The starting design was a nanobody (a single antibody variable domain) directed at thioredoxin, a small redox protein. Residues are numbered sequentially along each chain, without an antibody numbering scheme.

Target sequence: MGQVLELTENNFDTEVLQSPVPVLVDFWAPWCGPCRMIAPVIEQLAQENPTGVKIGKVNVDDNQRLAAKYRIMSIPTILIFKNGEIVDTFIGVQSKQRLQEAIDRAKSPSQ

Starting nanobody: QVQLVESGGGLVQAGGSLRLSCAASGRTFIISNMGWFRQAPGKERESVAAIDLGDGDTHYADSVKGRFTISRDNSKNTVYLQMNSLKPEDTAVYYCAALARGRGTPNIYFIYWGQGTQVTVSS

The nanobody surrounded the target's Trp31 with Asn33 from CDR1, Ala50 from CDR2, Phe37 from the framework, and Ala97, Leu99 and Ile111 from CDR3. CDR3 also made backbone hydrogen bonds to the target's Met73, Ile75 and Val93. Nothing here was measured: every structure and effect is a prediction. Each round mutated the best nanobody so far, called the baseline, and was compared with it.

## Round 1: N33D and Y109F

The nanobody's Asn33 lay against the target's Trp31 and hydrogen-bonded to the backbone of Trp31 and Gly33. Its Tyr109 rested on the target's Pro34 and paired backbones with Ile75.

The double mutant was predicted to bind better and became the baseline. Asp33 kept the Gly33 bond, lost the one to Trp31, and lay against both Trp31 and Cys32. Phe109 preserved the tyrosine's contacts. Aspartate may suit the backbone NH groups at the start of the target's helix, but the gain cannot be assigned to either mutation.

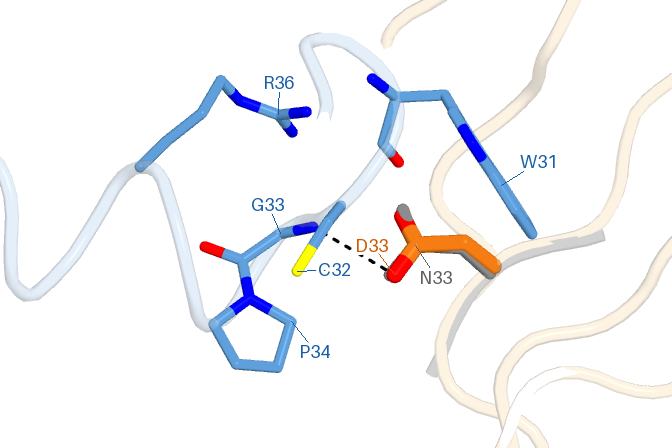
N33D beside the target's Trp31, Cys32 and Gly33, with the old side chain gray, the new one orange and target residues blue. In every panel, a dashed line is a polar contact in that particular model; the text goes by what most predictions agree on, which may be fewer bonds.

## Round 2: D33Y

Tyrosine replaced the nanobody's Asp33, which fitted against the target's Trp31 and Cys32 and bonded to Gly33.

This was predicted to be very harmful, and the complex could not be modelled reliably. A large ring probably cannot fit where a short polar group reached the target's backbone.

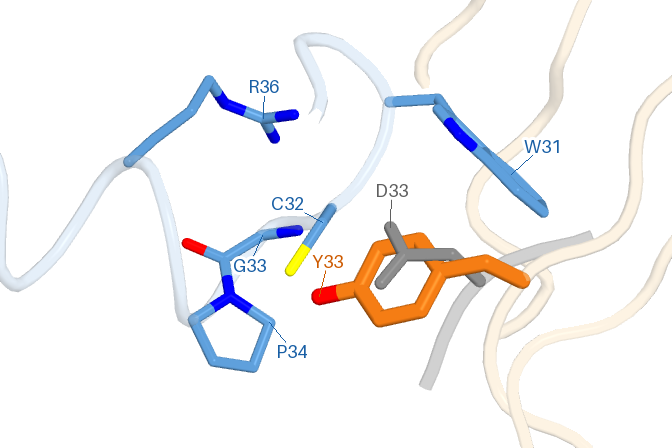
D33Y with the target's Trp31, Cys32 and Gly33.

## Round 3: L53F

Leu53, in the nanobody's CDR2, had no consistent contact with the target.

With phenylalanine there, the design was predicted to bind better, and the mutation was carried forward. Phe53 also stayed clear of the target, so the contacts do not explain the gain.

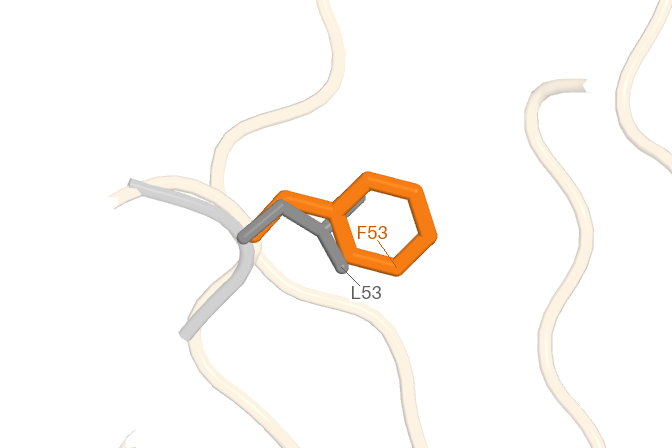
L53F, with no target residue near enough to draw.

## Round 4: D52T and I111M

The nanobody's Asp52 formed a salt bridge with the target's Arg36. Its Ile111 touched the target's Trp31 and Ile75 and paired backbones with Met73.

The pair was predicted to bind worse and was dropped. Thr52 made a hydrogen bond to Arg36 instead. Met111 kept the backbone pairing and touched Ile72, Met73 and Ile75, but no longer Trp31. Either the lost charge pair or the lost tryptophan contact could have been responsible.

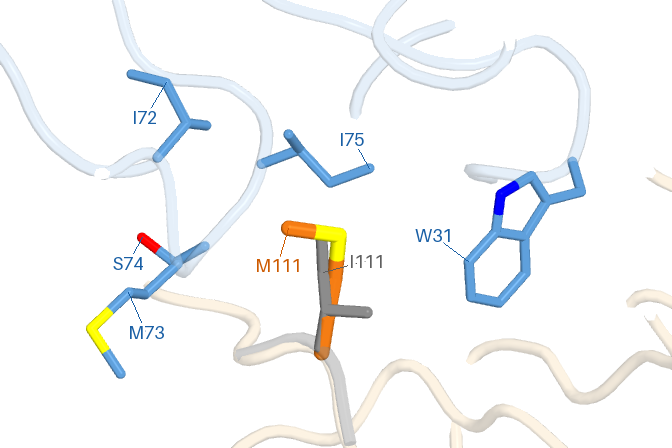
I111M among the target's Trp31, Ile72, Met73 and Ile75.

## Round 5: A97V and L99T

In CDR3, Ala97 touched the target's Trp31, while Leu99 nestled among Trp31, Cys32, Pro34 and Ile75.

Together these mutations were predicted to be very harmful, leaving no dependable binding pose. Valine may have crowded the tryptophan, or the shorter, more polar threonine may have filled leucine's hydrophobic site poorly.

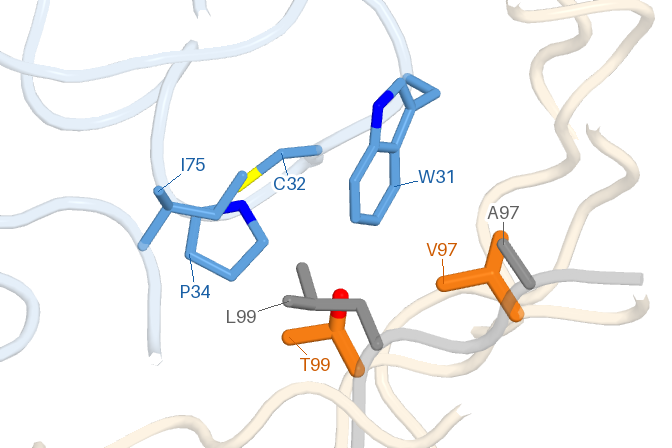
A97V and L99T with the target's Trp31, Cys32, Pro34 and Ile75.

## Round 6: F110R

Phe110 of CDR3 leaned on the target's Met73 and Ser74.

Arginine was predicted to be helpful here and joined the baseline. It only grazed those residues, so added contact does not account for the improvement. The position may be exposed enough to prefer a polar side chain.

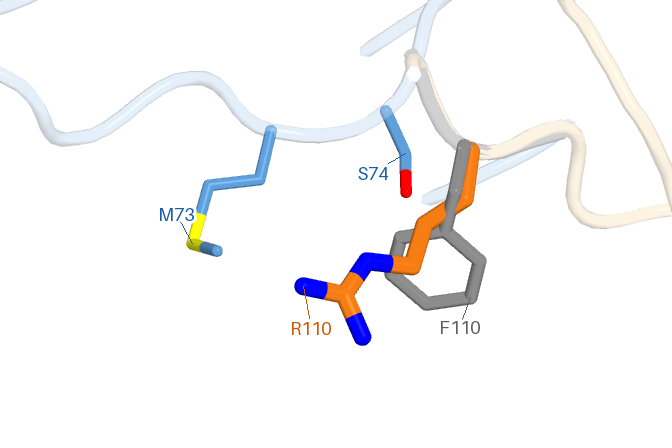
F110R next to the target's Met73 and Ser74.

## Round 7: F109E

The nanobody's Phe109 covered the target's Pro34 and paired backbones with Ile75.

The glutamate variant was predicted to bind far worse. Glu109 kept those contacts and added a hydrogen bond from its backbone to Ser74, but the nanobody's Asn107 lost its side-chain bond to the target's Val93. A charged group is probably a poor substitute for a ring on this nonpolar surface.

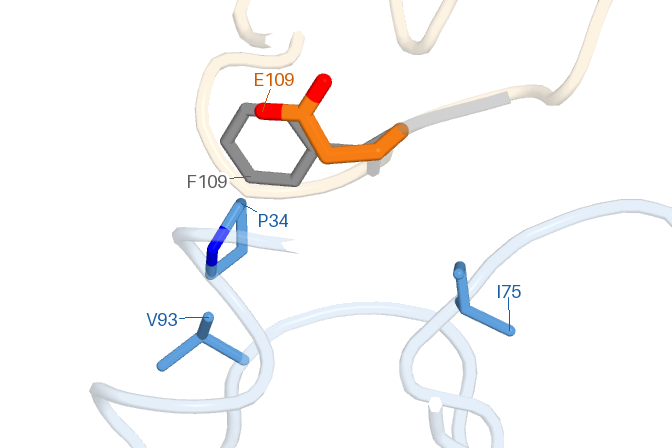
F109E with the target's Pro34, Ile75 and Val93.

## Round 8: D52A

This round changed only the nanobody's Asp52, the salt-bridge partner of the target's Arg36.

Alanine was predicted to be harmless but no improvement, so Asp52 stayed. Ala52 made no lasting target contact, suggesting that the bridge contributed little, as is common where water competes for the charges. That makes I111M the likelier cause of the loss in round 4.

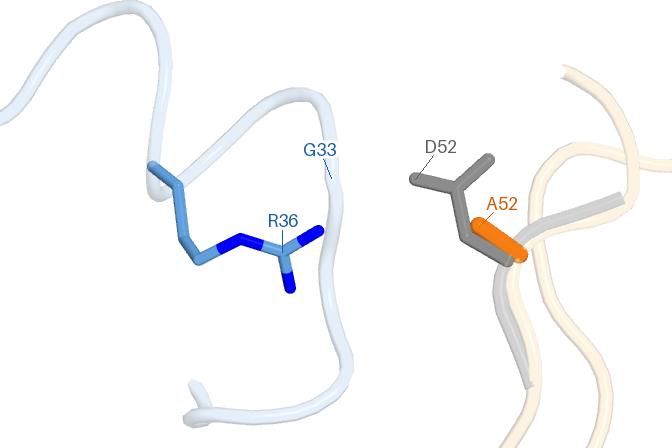
D52A near the target's Gly33 and Arg36.

## Round 9: D33P and F109Y

Proline replaced the nanobody's Asp33, which contacted the target from Trp31 to Gly33. Phe109, on the target's Pro34 and Ile75, reverted to tyrosine.

The combination was predicted to bind far worse, and its placement was uncertain. Since the starting design accommodated Tyr109, suspicion falls on proline, which cannot make aspartate's side-chain hydrogen bond and may distort the nanobody's backbone.

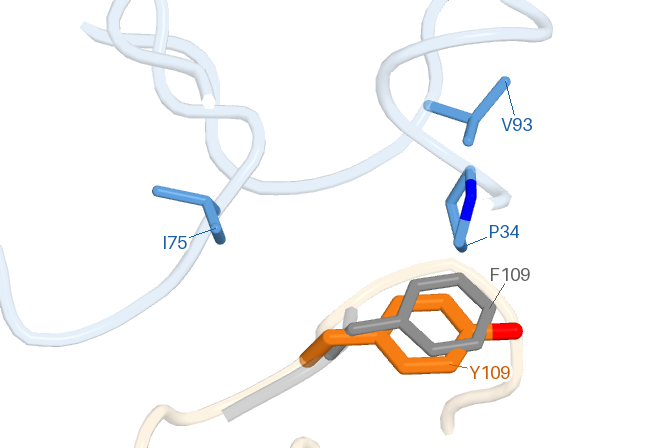
F109Y with the target's Pro34, Ile75 and Val93.

## Round 10: N107R and I111H

The nanobody's Asn107 held the backbone of the target's Val93 through both its main chain and side chain. Ile111 sat against the target's Trp31 and Ile75 and bonded to Met73.

These mutations were predicted to be very harmful, and no trustworthy complex emerged. Arginine may be too long to replace the asparagine's bond, and histidine too polar for isoleucine's site, but their effects were not separated.

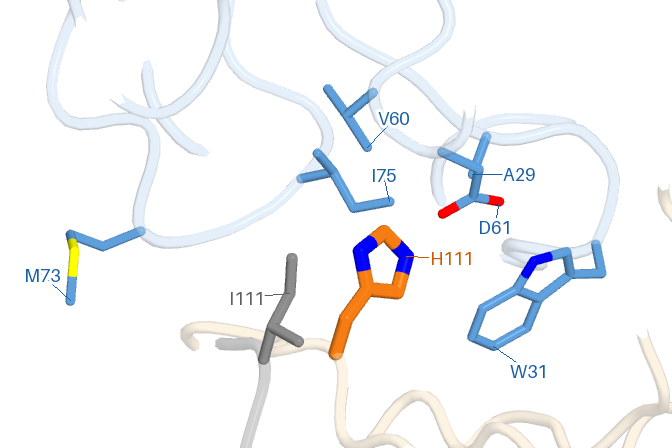
I111H with the target's Trp31, Asp61, Met73 and Ile75.

## Round 11: N107A and I108V

Both mutations shortened CDR3 side chains: Asn107, bonded to the target's Val93, and Ile108, resting on its Ile91.

The resulting design was predicted to bind worse and was set aside. Ala107 retained only the main-chain bond, while Val108 still reached Ile91. The missing side-chain bond is a plausible cause, though valine's smaller surface could also matter.

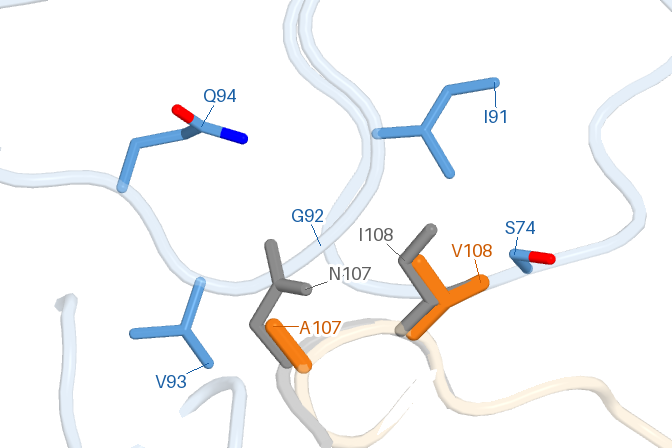
N107A and I108V near the target's Ile91, Gly92 and Val93.

## Round 12: L99S

Serine replaced the nanobody's Leu99, which lay among the target's Trp31, Cys32, Pro34 and Ile75.

This mutation alone was predicted to be very harmful and left the binding pose unresolved. A small polar residue probably leaves this hydrophobic site unfilled, which may also explain round 5.

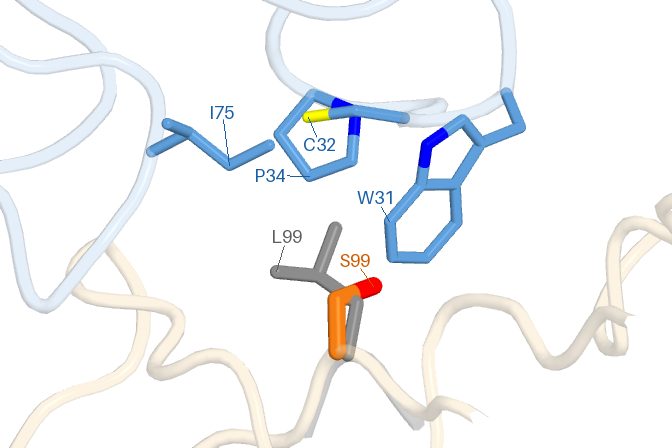
L99S with the target's Trp31, Cys32, Pro34 and Ile75.

## Round 13: D52S

The nanobody's Asp52, still paired with the target's Arg36, became serine.

Predicted binding was about the same, and the baseline stood. Like alanine, Ser52 had no persistent target contact, again suggesting that the salt bridge was dispensable.

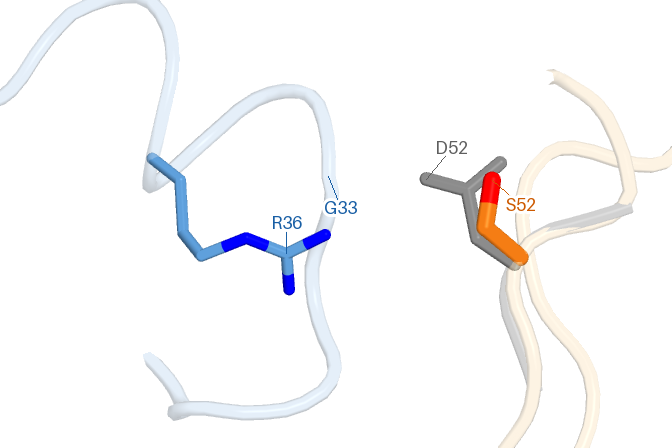
D52S near the target's Gly33 and Arg36.

## Round 14: F109V

Valine replaced the nanobody's Phe109, which lay over the target's Pro34 and bonded to Ile75.

The variant was predicted to bind far worse. Val109 kept these contacts and added packing against Ile75. Elsewhere, the nanobody's Arg45, Asn107 and Ile108 gained contacts with the target's Gln64, Val93 and Gly92, respectively. However, Asp33 parted from the target's Cys32, Leu99 parted from Pro34, and Asn107 lost its side-chain bond to Val93. Given the glutamate result too, the ring's size and shape probably help seat the surrounding interface.

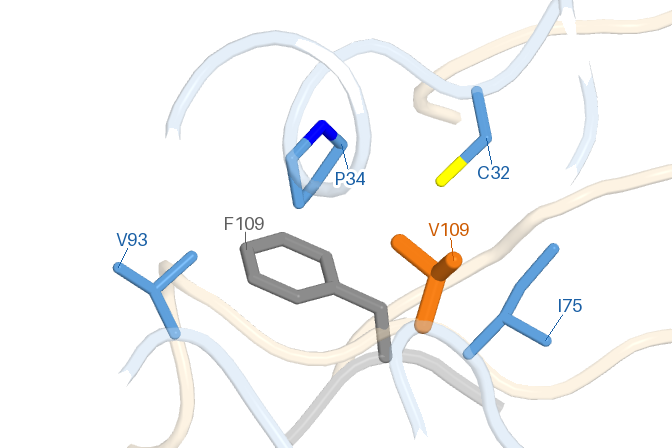
F109V with the target's Cys32, Pro34, Ile75 and Val93.

## Round 15: L99F

The nanobody's Leu99, surrounded by the target's Trp31, Cys32, Pro34 and Ile75, was enlarged to phenylalanine.

The change was predicted to be very harmful, with no credible model of the complex. Taken with the serine result, this suggests a snug site that needs the right volume as well as hydrophobicity.

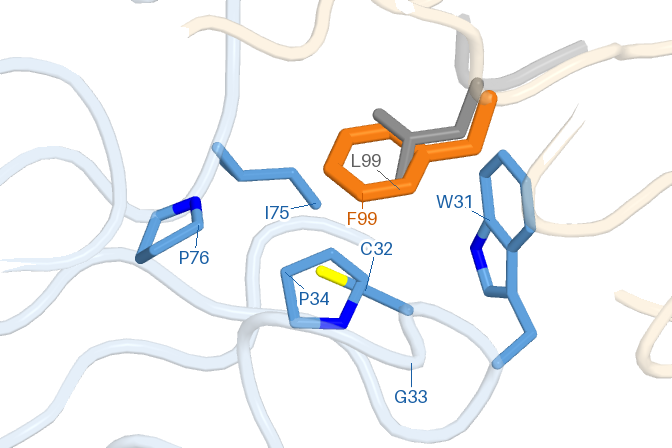
L99F among the target's Trp31, Cys32, Pro34 and Ile75.

## Round 16: R110N

The nanobody's Arg110 only brushed the target's Met73 and Ser74.

Asparagine was predicted to be harmless, without any clear gain, and Arg110 was retained. Asn110 hydrogen-bonded to Ser74. The benefit in round 6 therefore probably did not depend on a positive charge.

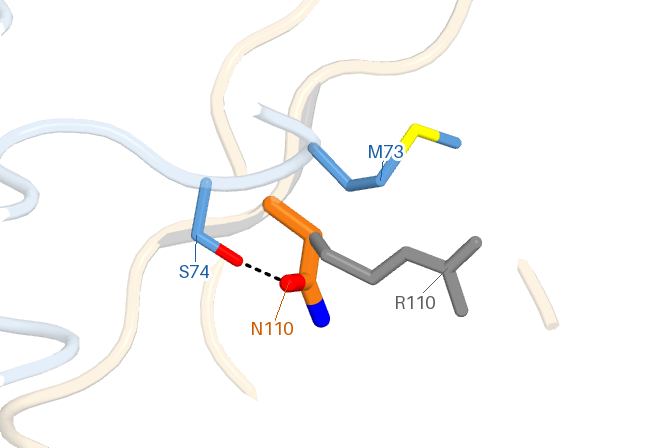
R110N beside the target's Met73 and Ser74.

## Round 17: H59V

His59 of CDR2 made glancing contact with the target's Pro30, Trp31 and Arg36.

The valine variant was predicted to bind about as well and was not adopted. Val59 had no regular target contact, so the histidine's light touch apparently mattered little.

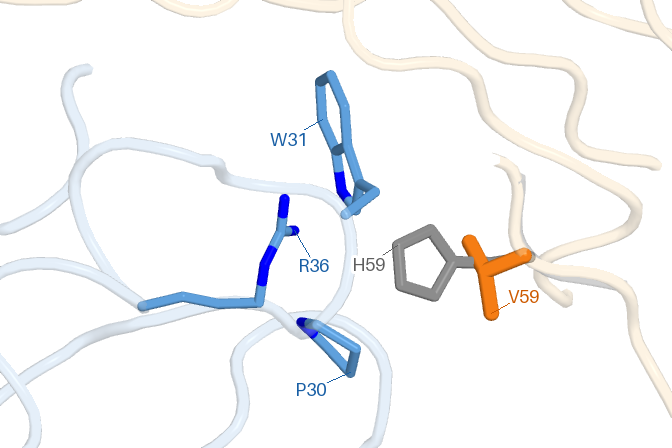
H59V near the target's Pro30, Trp31 and Arg36.

## What the predictions favor

The best design was the baseline from round 6, carrying N33D, L53F, Y109F and F110R. It was predicted to bind far better than the starting nanobody, with a confidently modelled interface.

Final nanobody: QVQLVESGGGLVQAGGSLRLSCAASGRTFIISDMGWFRQAPGKERESVAAIDFGDGDTHYADSVKGRFTISRDNSKNTVYLQMNSLKPEDTAVYYCAALARGRGTPNIFRIYWGQGTQVTVSS

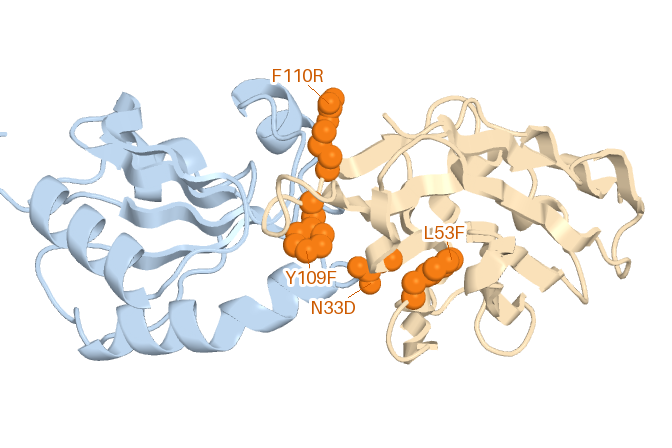
The final complex, with the target pale blue, the nanobody pale orange and the mutated side chains as orange spheres.

The predictions favor a close fit around the target's Trp31, Pro34 and Ile75. On the nanobody, that means leucine at 99, an aromatic ring at 109 and a short hydrogen-bonding residue such as aspartate at 33. Ile111 and Asn107 also look worth keeping, although they were changed only in double mutants, as does the CDR3 backbone pairing with the target's Met73, Ile75 and Val93.

The periphery was more forgiving. Nanobody position 110 favored a polar residue, 53 favored phenylalanine over leucine for reasons the contacts leave open, and neither the Asp52 salt bridge nor His59 appeared essential. The changes to avoid are a bulky ring or probably proline at 33, a much smaller or larger residue at 99, and loss of the ring at 109, even when the replacement creates new contacts.